The target is the anti-sigma factor antagonist from Lentzea guizhouensis.

Its sequence is: MSMHNSTGSVFAPTLFQDEIAIVTVKGEIDTVADEILLAEAVDVLTRPPAGLVIDLQAVTFFGSSGINFLVAVRHQAQSRGVPFAVVAAQNAVVRPLQLTCVDRIIAPYPSLSDALAAVRATGSPPAQRKQLTRPAASATPSE

The starting minibinder is: SKNYKLRLKYKSLDEPIEKIVSEEYLNDNSDIPIDEVGEDGPDGYVKYLKSFPFVESAELKLL

Modelled complex:
């Protein structure tokens, strides 16, 4: 039943650097893993972070489930005004993104430092987006 | 060899994506999971693109 709980995918605990959430994925992303990973990403986004980086550098298999996962995460980040970036340099990830043209809307960065720089360059505190929300709503308890 | 103009429309974008691709590009499966390798050629590539739920339309024109 629960032989491994993951179908070859493992991710590290979400880390934060300057309030940017970094979600690291290892192994392969299949249909079961993409649901789990999406739920984790959405949970992180409710905080919200100053940005979200998905680090795929240790992913060994990236098919249609992986592409769908990234597009879904981008949509969720966008709806919350959270800057979003992906780290990948290996052809196993970059090539499928290019074939689907998803790289036109989610351009992978070759390193974590490049992705963090990109998120910082577009990111500001979540309250400074072009949305009408002001930080005066601090009464919402986050914990 | 042959070149094609791709016109790809995502459901979430107002503007289509346009790109020139070669026949070699369309047939290069070297980094695609084996169970997702489809038919060769432009028709196979269009079917692959249209299999994604976020794709509204995809077409190739021979140049």
């Amino acid at each position: 039943m629960s032989m491994h709980n993951s179908t070859g995918s493992v991710f590290a605990p979400t880390l934060f650097q300057d309030e940017i959430a970094i979600v690291t994925v290892k192994g392969e992303i299949d249909t079961v893993a993409d649901e789990i990973l999406l739920a984790e990403a959405v949970d992180v986004l409710t905080r919200p972070p100053a940005g979200l980086v998905i680090d795929l550098q240790a992913v060994t298999f990236f098919g249609s489930s992986g592409i769908n996962f990234l597009v879904a995460v981008r949509h969720q980040a966008q709806s919350r005004g959270v800057p979003f970036a992906v780290v990948a340099a290996q052809n196993a990830v970059v090539r499928p993104l290019q074939l689907t043209c998803v790289d036109r809307i989610i351009a992978p960065y070759p390193s974590l430092s490049d992705a963090l720089a990109a998120v910082r360059a577009t990111g500001s505190p979540p309250a400074q987006r072009k949305q009408l929300t002001r930080p005066a709503a601090s009464a919402t308890p986050s914990e | 060899s042959k070149n094609y103009k791709l016109r790809l429309k995502y459901k979430s974008l107002d503007e289509p994506i346009e790109k020139i691709v070669s026949e070699e590009y369309l047939n290069d499966n070297s980094d695609i999971p084996i169970d997702e390798v489809g038919e060769d050629g432009p028709d196979g590539y269009v079917k692959y693109l249209k299999s994604f739920p976020f794709v509204e339309s995809a077409e190739l024109k021979l140049l």

All structures and effects on binding described here are computational predictions rather than measurements.

The first candidate, E36S/F52H, is likely to be highly detrimental to binding relative to its parent, the starting design. Binder E36 hydrogen-bonds to target S64, whereas the shorter serine makes no lasting contact. Binder F52 lies against target S64, I67 and T100; histidine hydrogen-bonds to S64 but leaves the other two. Either loss could be responsible.

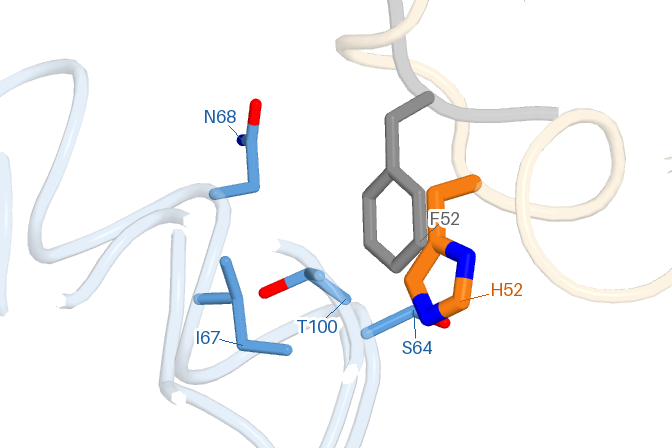
F52H is shown with the old side chain in gray, the new one in orange, and target S64, I67, N68 and T100 in blue. Throughout, dashed lines are the polar contacts of just the one model drawn; a bond that most other predictions lack is treated as absent in the text.

In brief, the prediction for D31T/F54L is much worse. In the parent, D31 rests against target N91 and R95, and the loop residue F54 covers a hydrophobic patch formed by target I67, V71 and V102. The candidate cannot be placed reliably on the target, so its new contacts are unknown.

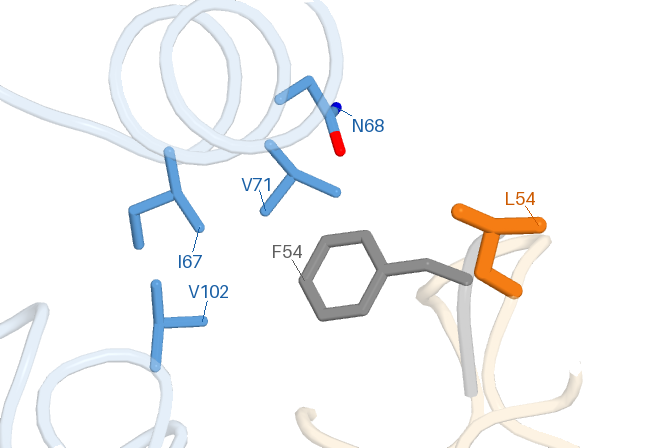
F54L is overlaid on the parent's pose beside target I67, V71 and V102.

According to the structural model, D28E/L49K greatly decreases binding, leaving no dependable pose. The parent's D28 hydrogen-bonds through its backbone to target R95, and L49, in the binder's second helix, contacts target T100. A charge in place of that leucine may be costly to bury, although the two substitutions are not separated.

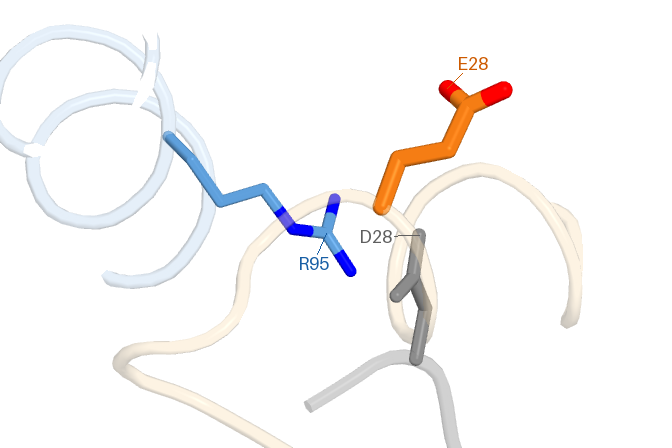
D28E is overlaid on the parent's pose near target R95.

With D31S/P53T, the predicted affinity for the target falls. Binder S31 only grazes target R95 and P96, where aspartate lay against N91 and R95, and T53 gives up the proline's contact with target N68. Binder I32 and E36 also lose packing, suggesting a loosening beyond the substituted sites.

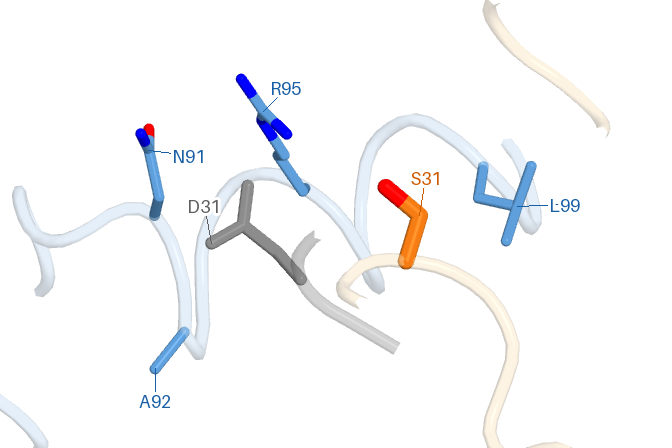
D31S appears with target N91, A92, R95 and L99.

Our model suggests that F54M severely hinders recognition of the target, and it finds no convincing arrangement of the complex. Methionine is hydrophobic but flexible, so the patch at target I67, V71 and V102 probably depends on the broad, rigid ring of phenylalanine. The earlier candidate with leucine here fits that reading.

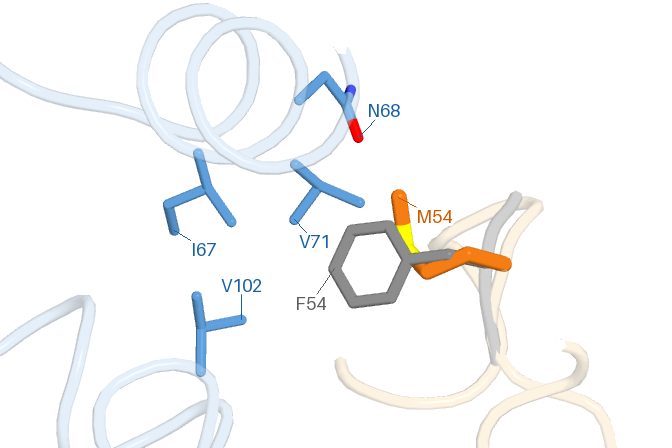
F54M is superimposed on the parent's pose against target I67, V71 and V102.

In the D28N/D31A candidate, the modelled association is about as strong as in the parent, which is retained. Both substitutions remove acidic residues from the binder's first helix. Their contacts with target N91 and R95 disappear, and A31 merely brushes target L99, so those contacts appear dispensable here.

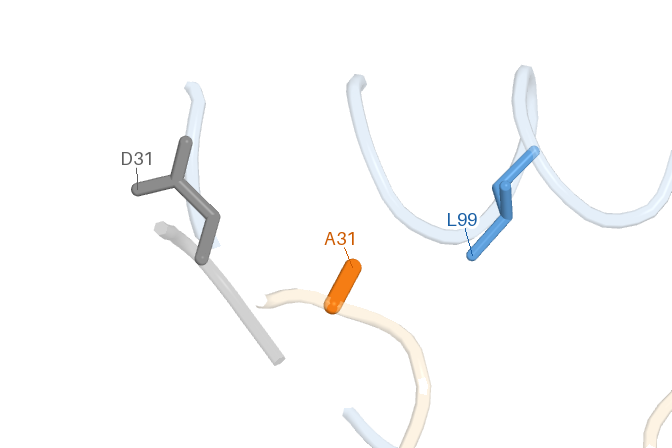
D31A is shown near target L99, with the parent laid onto the new pose.

L8E/K19F is expected to be very harmful to binding. L8, in the binder's first strand, contacts target C101, which glutamate scarcely reaches. In the second strand, F19 trades the lysine's hydrogen bond to the backbone of target Q98 for packing against C101 and R104. The binder shifts, and its Y10 loses hydrogen bonds to the target backbone. A charge at a nonpolar contact may contribute.

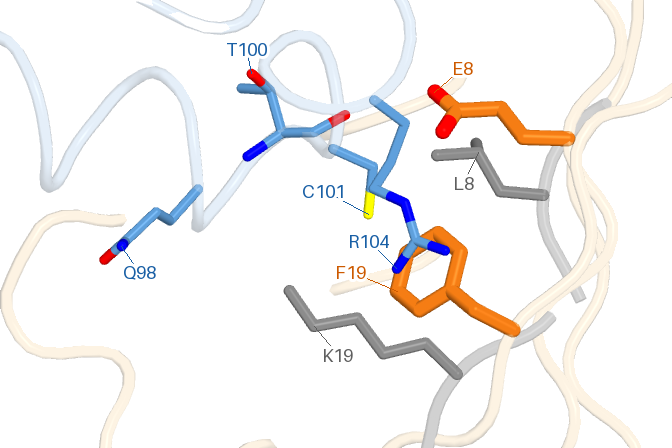
K19F and L8E appear with target Q98, T100, C101 and R104.

In a word, the prediction for E18Y is neutral, and the parent stays. Glutamate at this second-strand position hardly meets target R104, while tyrosine hydrogen-bonds to it through the binder backbone. That bond does not use the ring, which may explain why the larger side chain adds little.

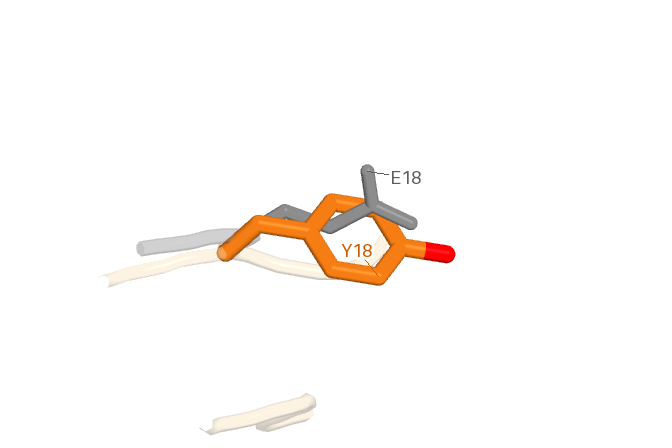
E18Y is shown with no target residue close enough to be drawn.

The structural model indicates that Y48N decreases binding. Tyrosine in the binder's second helix leans on target T100, whereas the smaller, polar asparagine holds no steady contact. Other contacts are both gained and lost, but the gains apparently fail to replace the ring's packing.

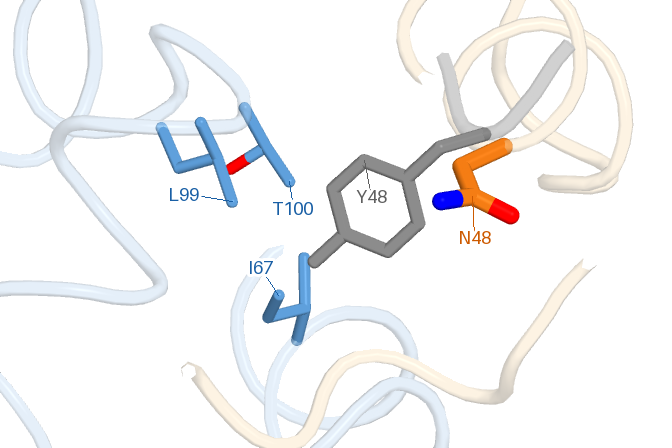
Y48N appears with target I67, L99 and T100.

With Y10F/K19Y, the computed affinity stays roughly where it was, and the pair is not adopted. Without its hydroxyl, binder residue 10 exchanges hydrogen bonds to the backbone of target T100, C101 and V102 for packing against C101 and V102, while still touching I105. Binder Y19 loses the lysine's hydrogen bond to target Q98. The substitutions could each be neutral, or could cancel.

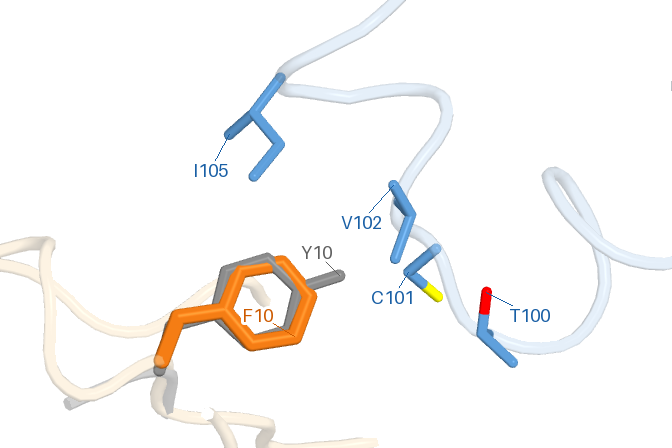
Y10F is shown among target T100, C101, V102 and I105.

Our model suggests that L8N/F52L strongly impairs recognition, with no trustworthy pose remaining. Asparagine puts a polar group where binder L8 met target C101, and leucine removes the ring that spanned target S64, I67 and T100. Both changes plausibly erode nonpolar packing, though their shares are unknown.

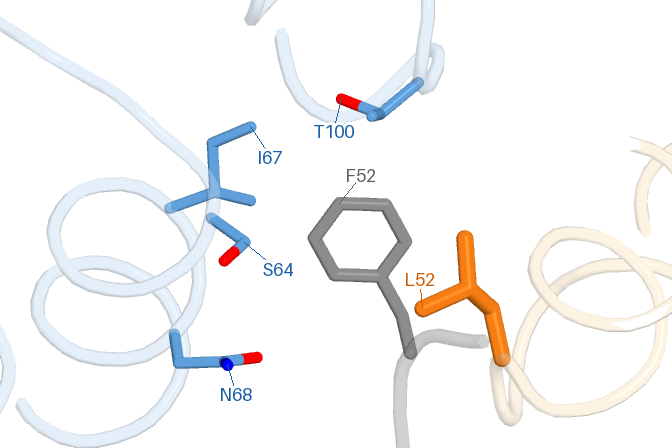
F52L is overlaid on the parent's pose beside target S64, I67 and T100.

In the E36D candidate, predicted binding is weaker than in the parent. Aspartate preserves the charge, the packing against target G63 and S64, and the hydrogen bonds to S64. The contacts therefore do not explain the decline, although a shorter side chain might make them with poorer geometry.

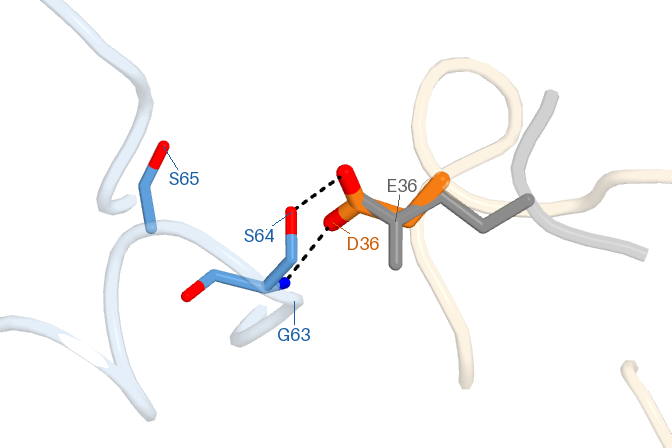
E36D appears with target G63, S64 and S65.

Y10F alone is likely beneficial for binding, and it becomes the new parent. Phenylalanine again forgoes the hydrogen bonds to the target backbone and lies against C101, V102 and I105, while binder L13 gains contact with target I105. This site seems to prefer a wholly nonpolar ring. The comparison with Y10F/K19Y implies that K19Y offsets the gain, perhaps by losing the bond to target Q98.

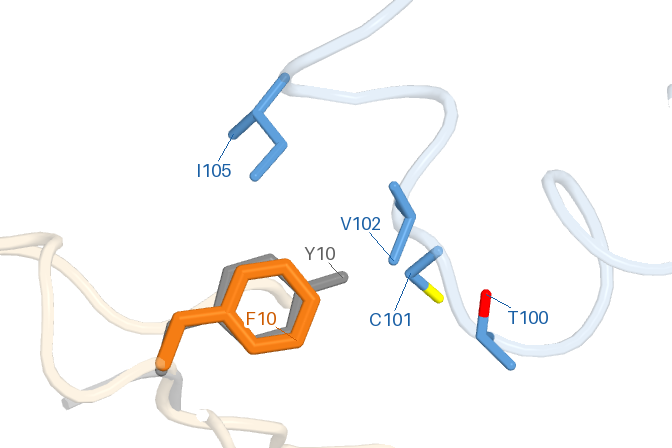
The single substitution Y10F is shown with target T100, C101, V102 and I105.

Put briefly, the prediction for L6F is far worse. Leucine and phenylalanine alike only skim target C101 from the first strand, and binder D31 loses its contact with target R95. These small differences do not account for so large an effect; the bulkier ring might disturb the binder's own fold.

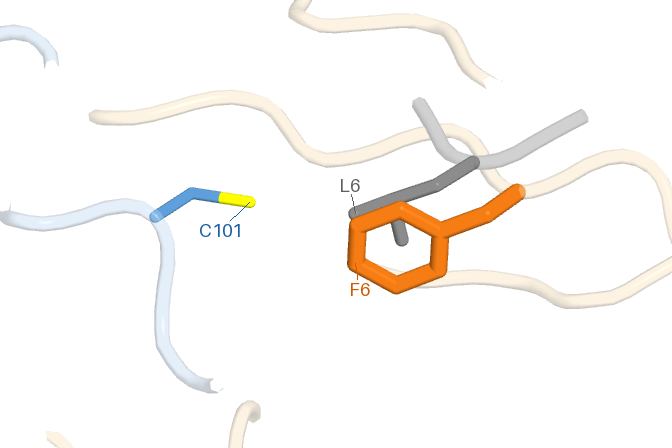
L6F appears near target C101.

According to the model, E18D/L49T sharply reduces binding, and no reliable complex emerges. Binder E18 has only marginal contact with target R104, whereas L49 sits against target T100. Suspicion falls on the loss of leucine, as in D28E/L49K, but neither candidate isolates it.

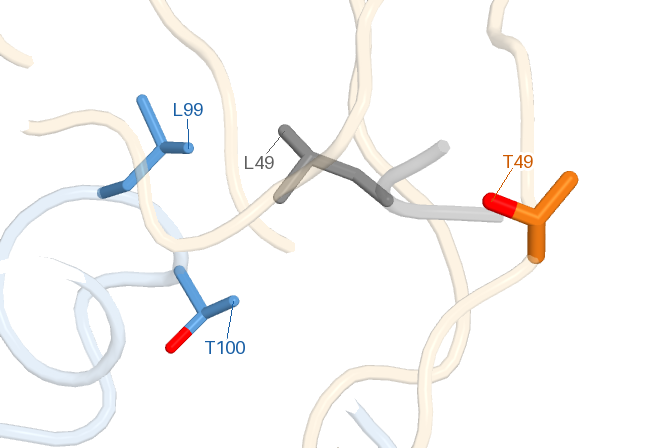
L49T is superimposed on the parent's pose beside target L99 and T100.

With S12E/E18Y, the predicted affinity rises, and both substitutions are carried forward. Binder S12, in a loop, grazes target R74; glutamate lightly touches both R74 and H75, bringing a negative charge near the arginine. Binder Y18 again makes a backbone hydrogen bond to target R104. Since E18Y alone is neutral in the earlier parent, charge attraction is a plausible cause, but S12E is never tested alone.

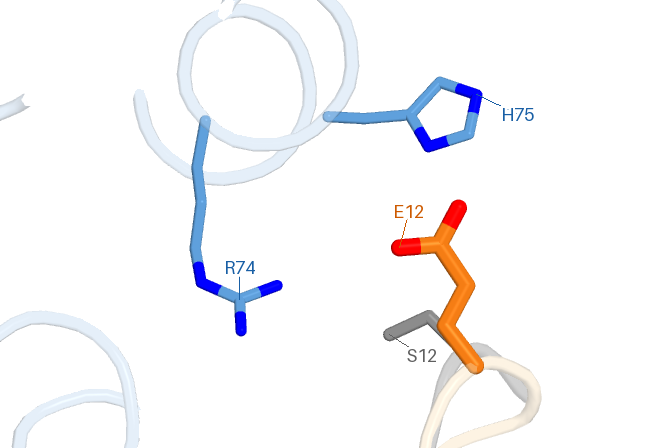
S12E is shown with target R74 and H75.

Our model suggests that P33L/D35A enhances recognition, making this candidate the parent. Neither first-helix position has a stable target contact just before the change, and afterwards L33 only brushes target L99. Nearby, binder N29 gains a hydrogen bond to target R95 and binder I32 settles against R95 and P96, although Y18 loses its bond to target R104. Leucine and alanine both favor helices, so the pair may act by repositioning their neighbors.

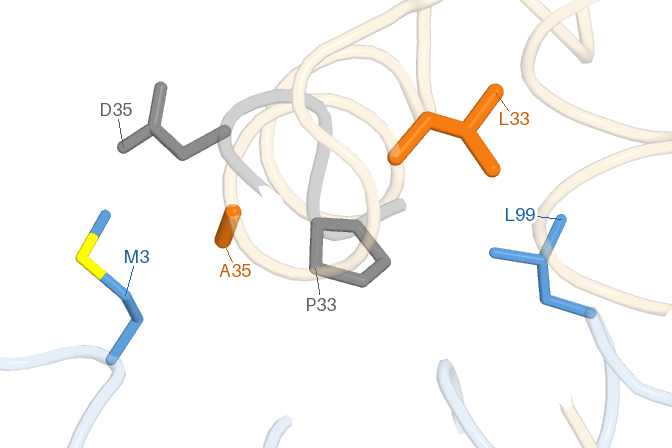
P33L and D35A appear with target M3 and L99.

In the L13Y/I17V candidate, modelled binding is about as strong as in the parent, so neither substitution is kept. Binder Y13 retains the loop's contact with target I105 and adds packing and a hydrogen bond to R74. Binder V17, like isoleucine, lies against target C101 and R104. The added contacts bring no evident net gain.

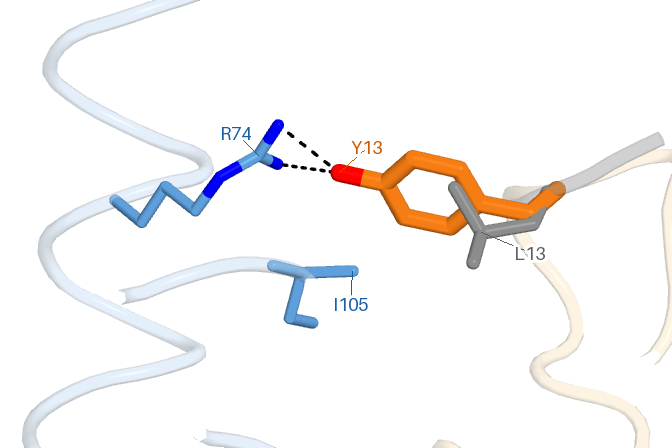
L13Y is shown with target R74 and I105, with the parent laid onto the new pose.

The best design overall carries Y10F/S12E/E18Y/P33L/D35A. It has a confidently modelled interface and is predicted to bind far better than the starting design.

Its sequence is: SKNYKLRLKFKELDEPIYKIVSEEYLNDNSDILIAEVGEDGPDGYVKYLKSFPFVESAELKLL

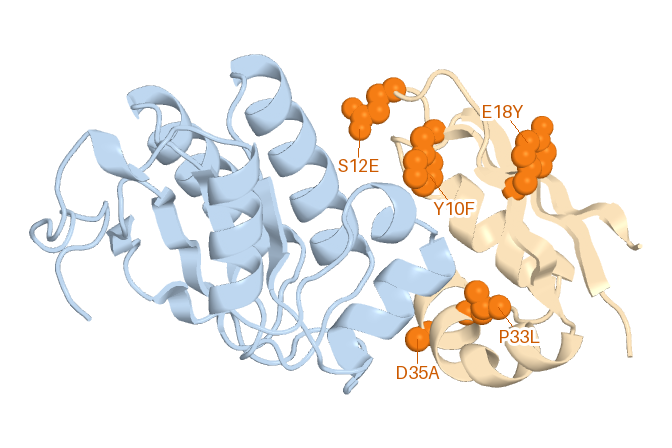
The whole final complex is shown with the target in pale blue, the binder in pale orange, and side chains that differ from the start as orange spheres.

The predictions favor a binder that covers this target's nonpolar surface with closely fitting side chains. Binder F10 suits target C101, V102 and I105 better than tyrosine does, F54 covers target I67, V71 and V102, and Y48 supplies a ring against target L99 and T100. Paired substitutions suggest, less directly, keeping binder F52 against target S64, I67 and T100, and the binder's leucines 8 and 49 against target C101 and T100, respectively.

Around this center, the predictions favor lysine at binder position 19, which bonds to the backbone of target Q98, and glutamate over aspartate at position 36. They also favor polar partners for the target's arginines: in the final model, binder E12 forms a salt bridge with target R74, and binder N29 and D31 engage target R95, possibly helped by helix-forming residues at positions 33 and 35. They discourage replacing the rings at binder positions 48, 52 and 54 with smaller or more flexible groups, introducing polar or charged residues at 8 and 49, and placing a bulky ring at 6.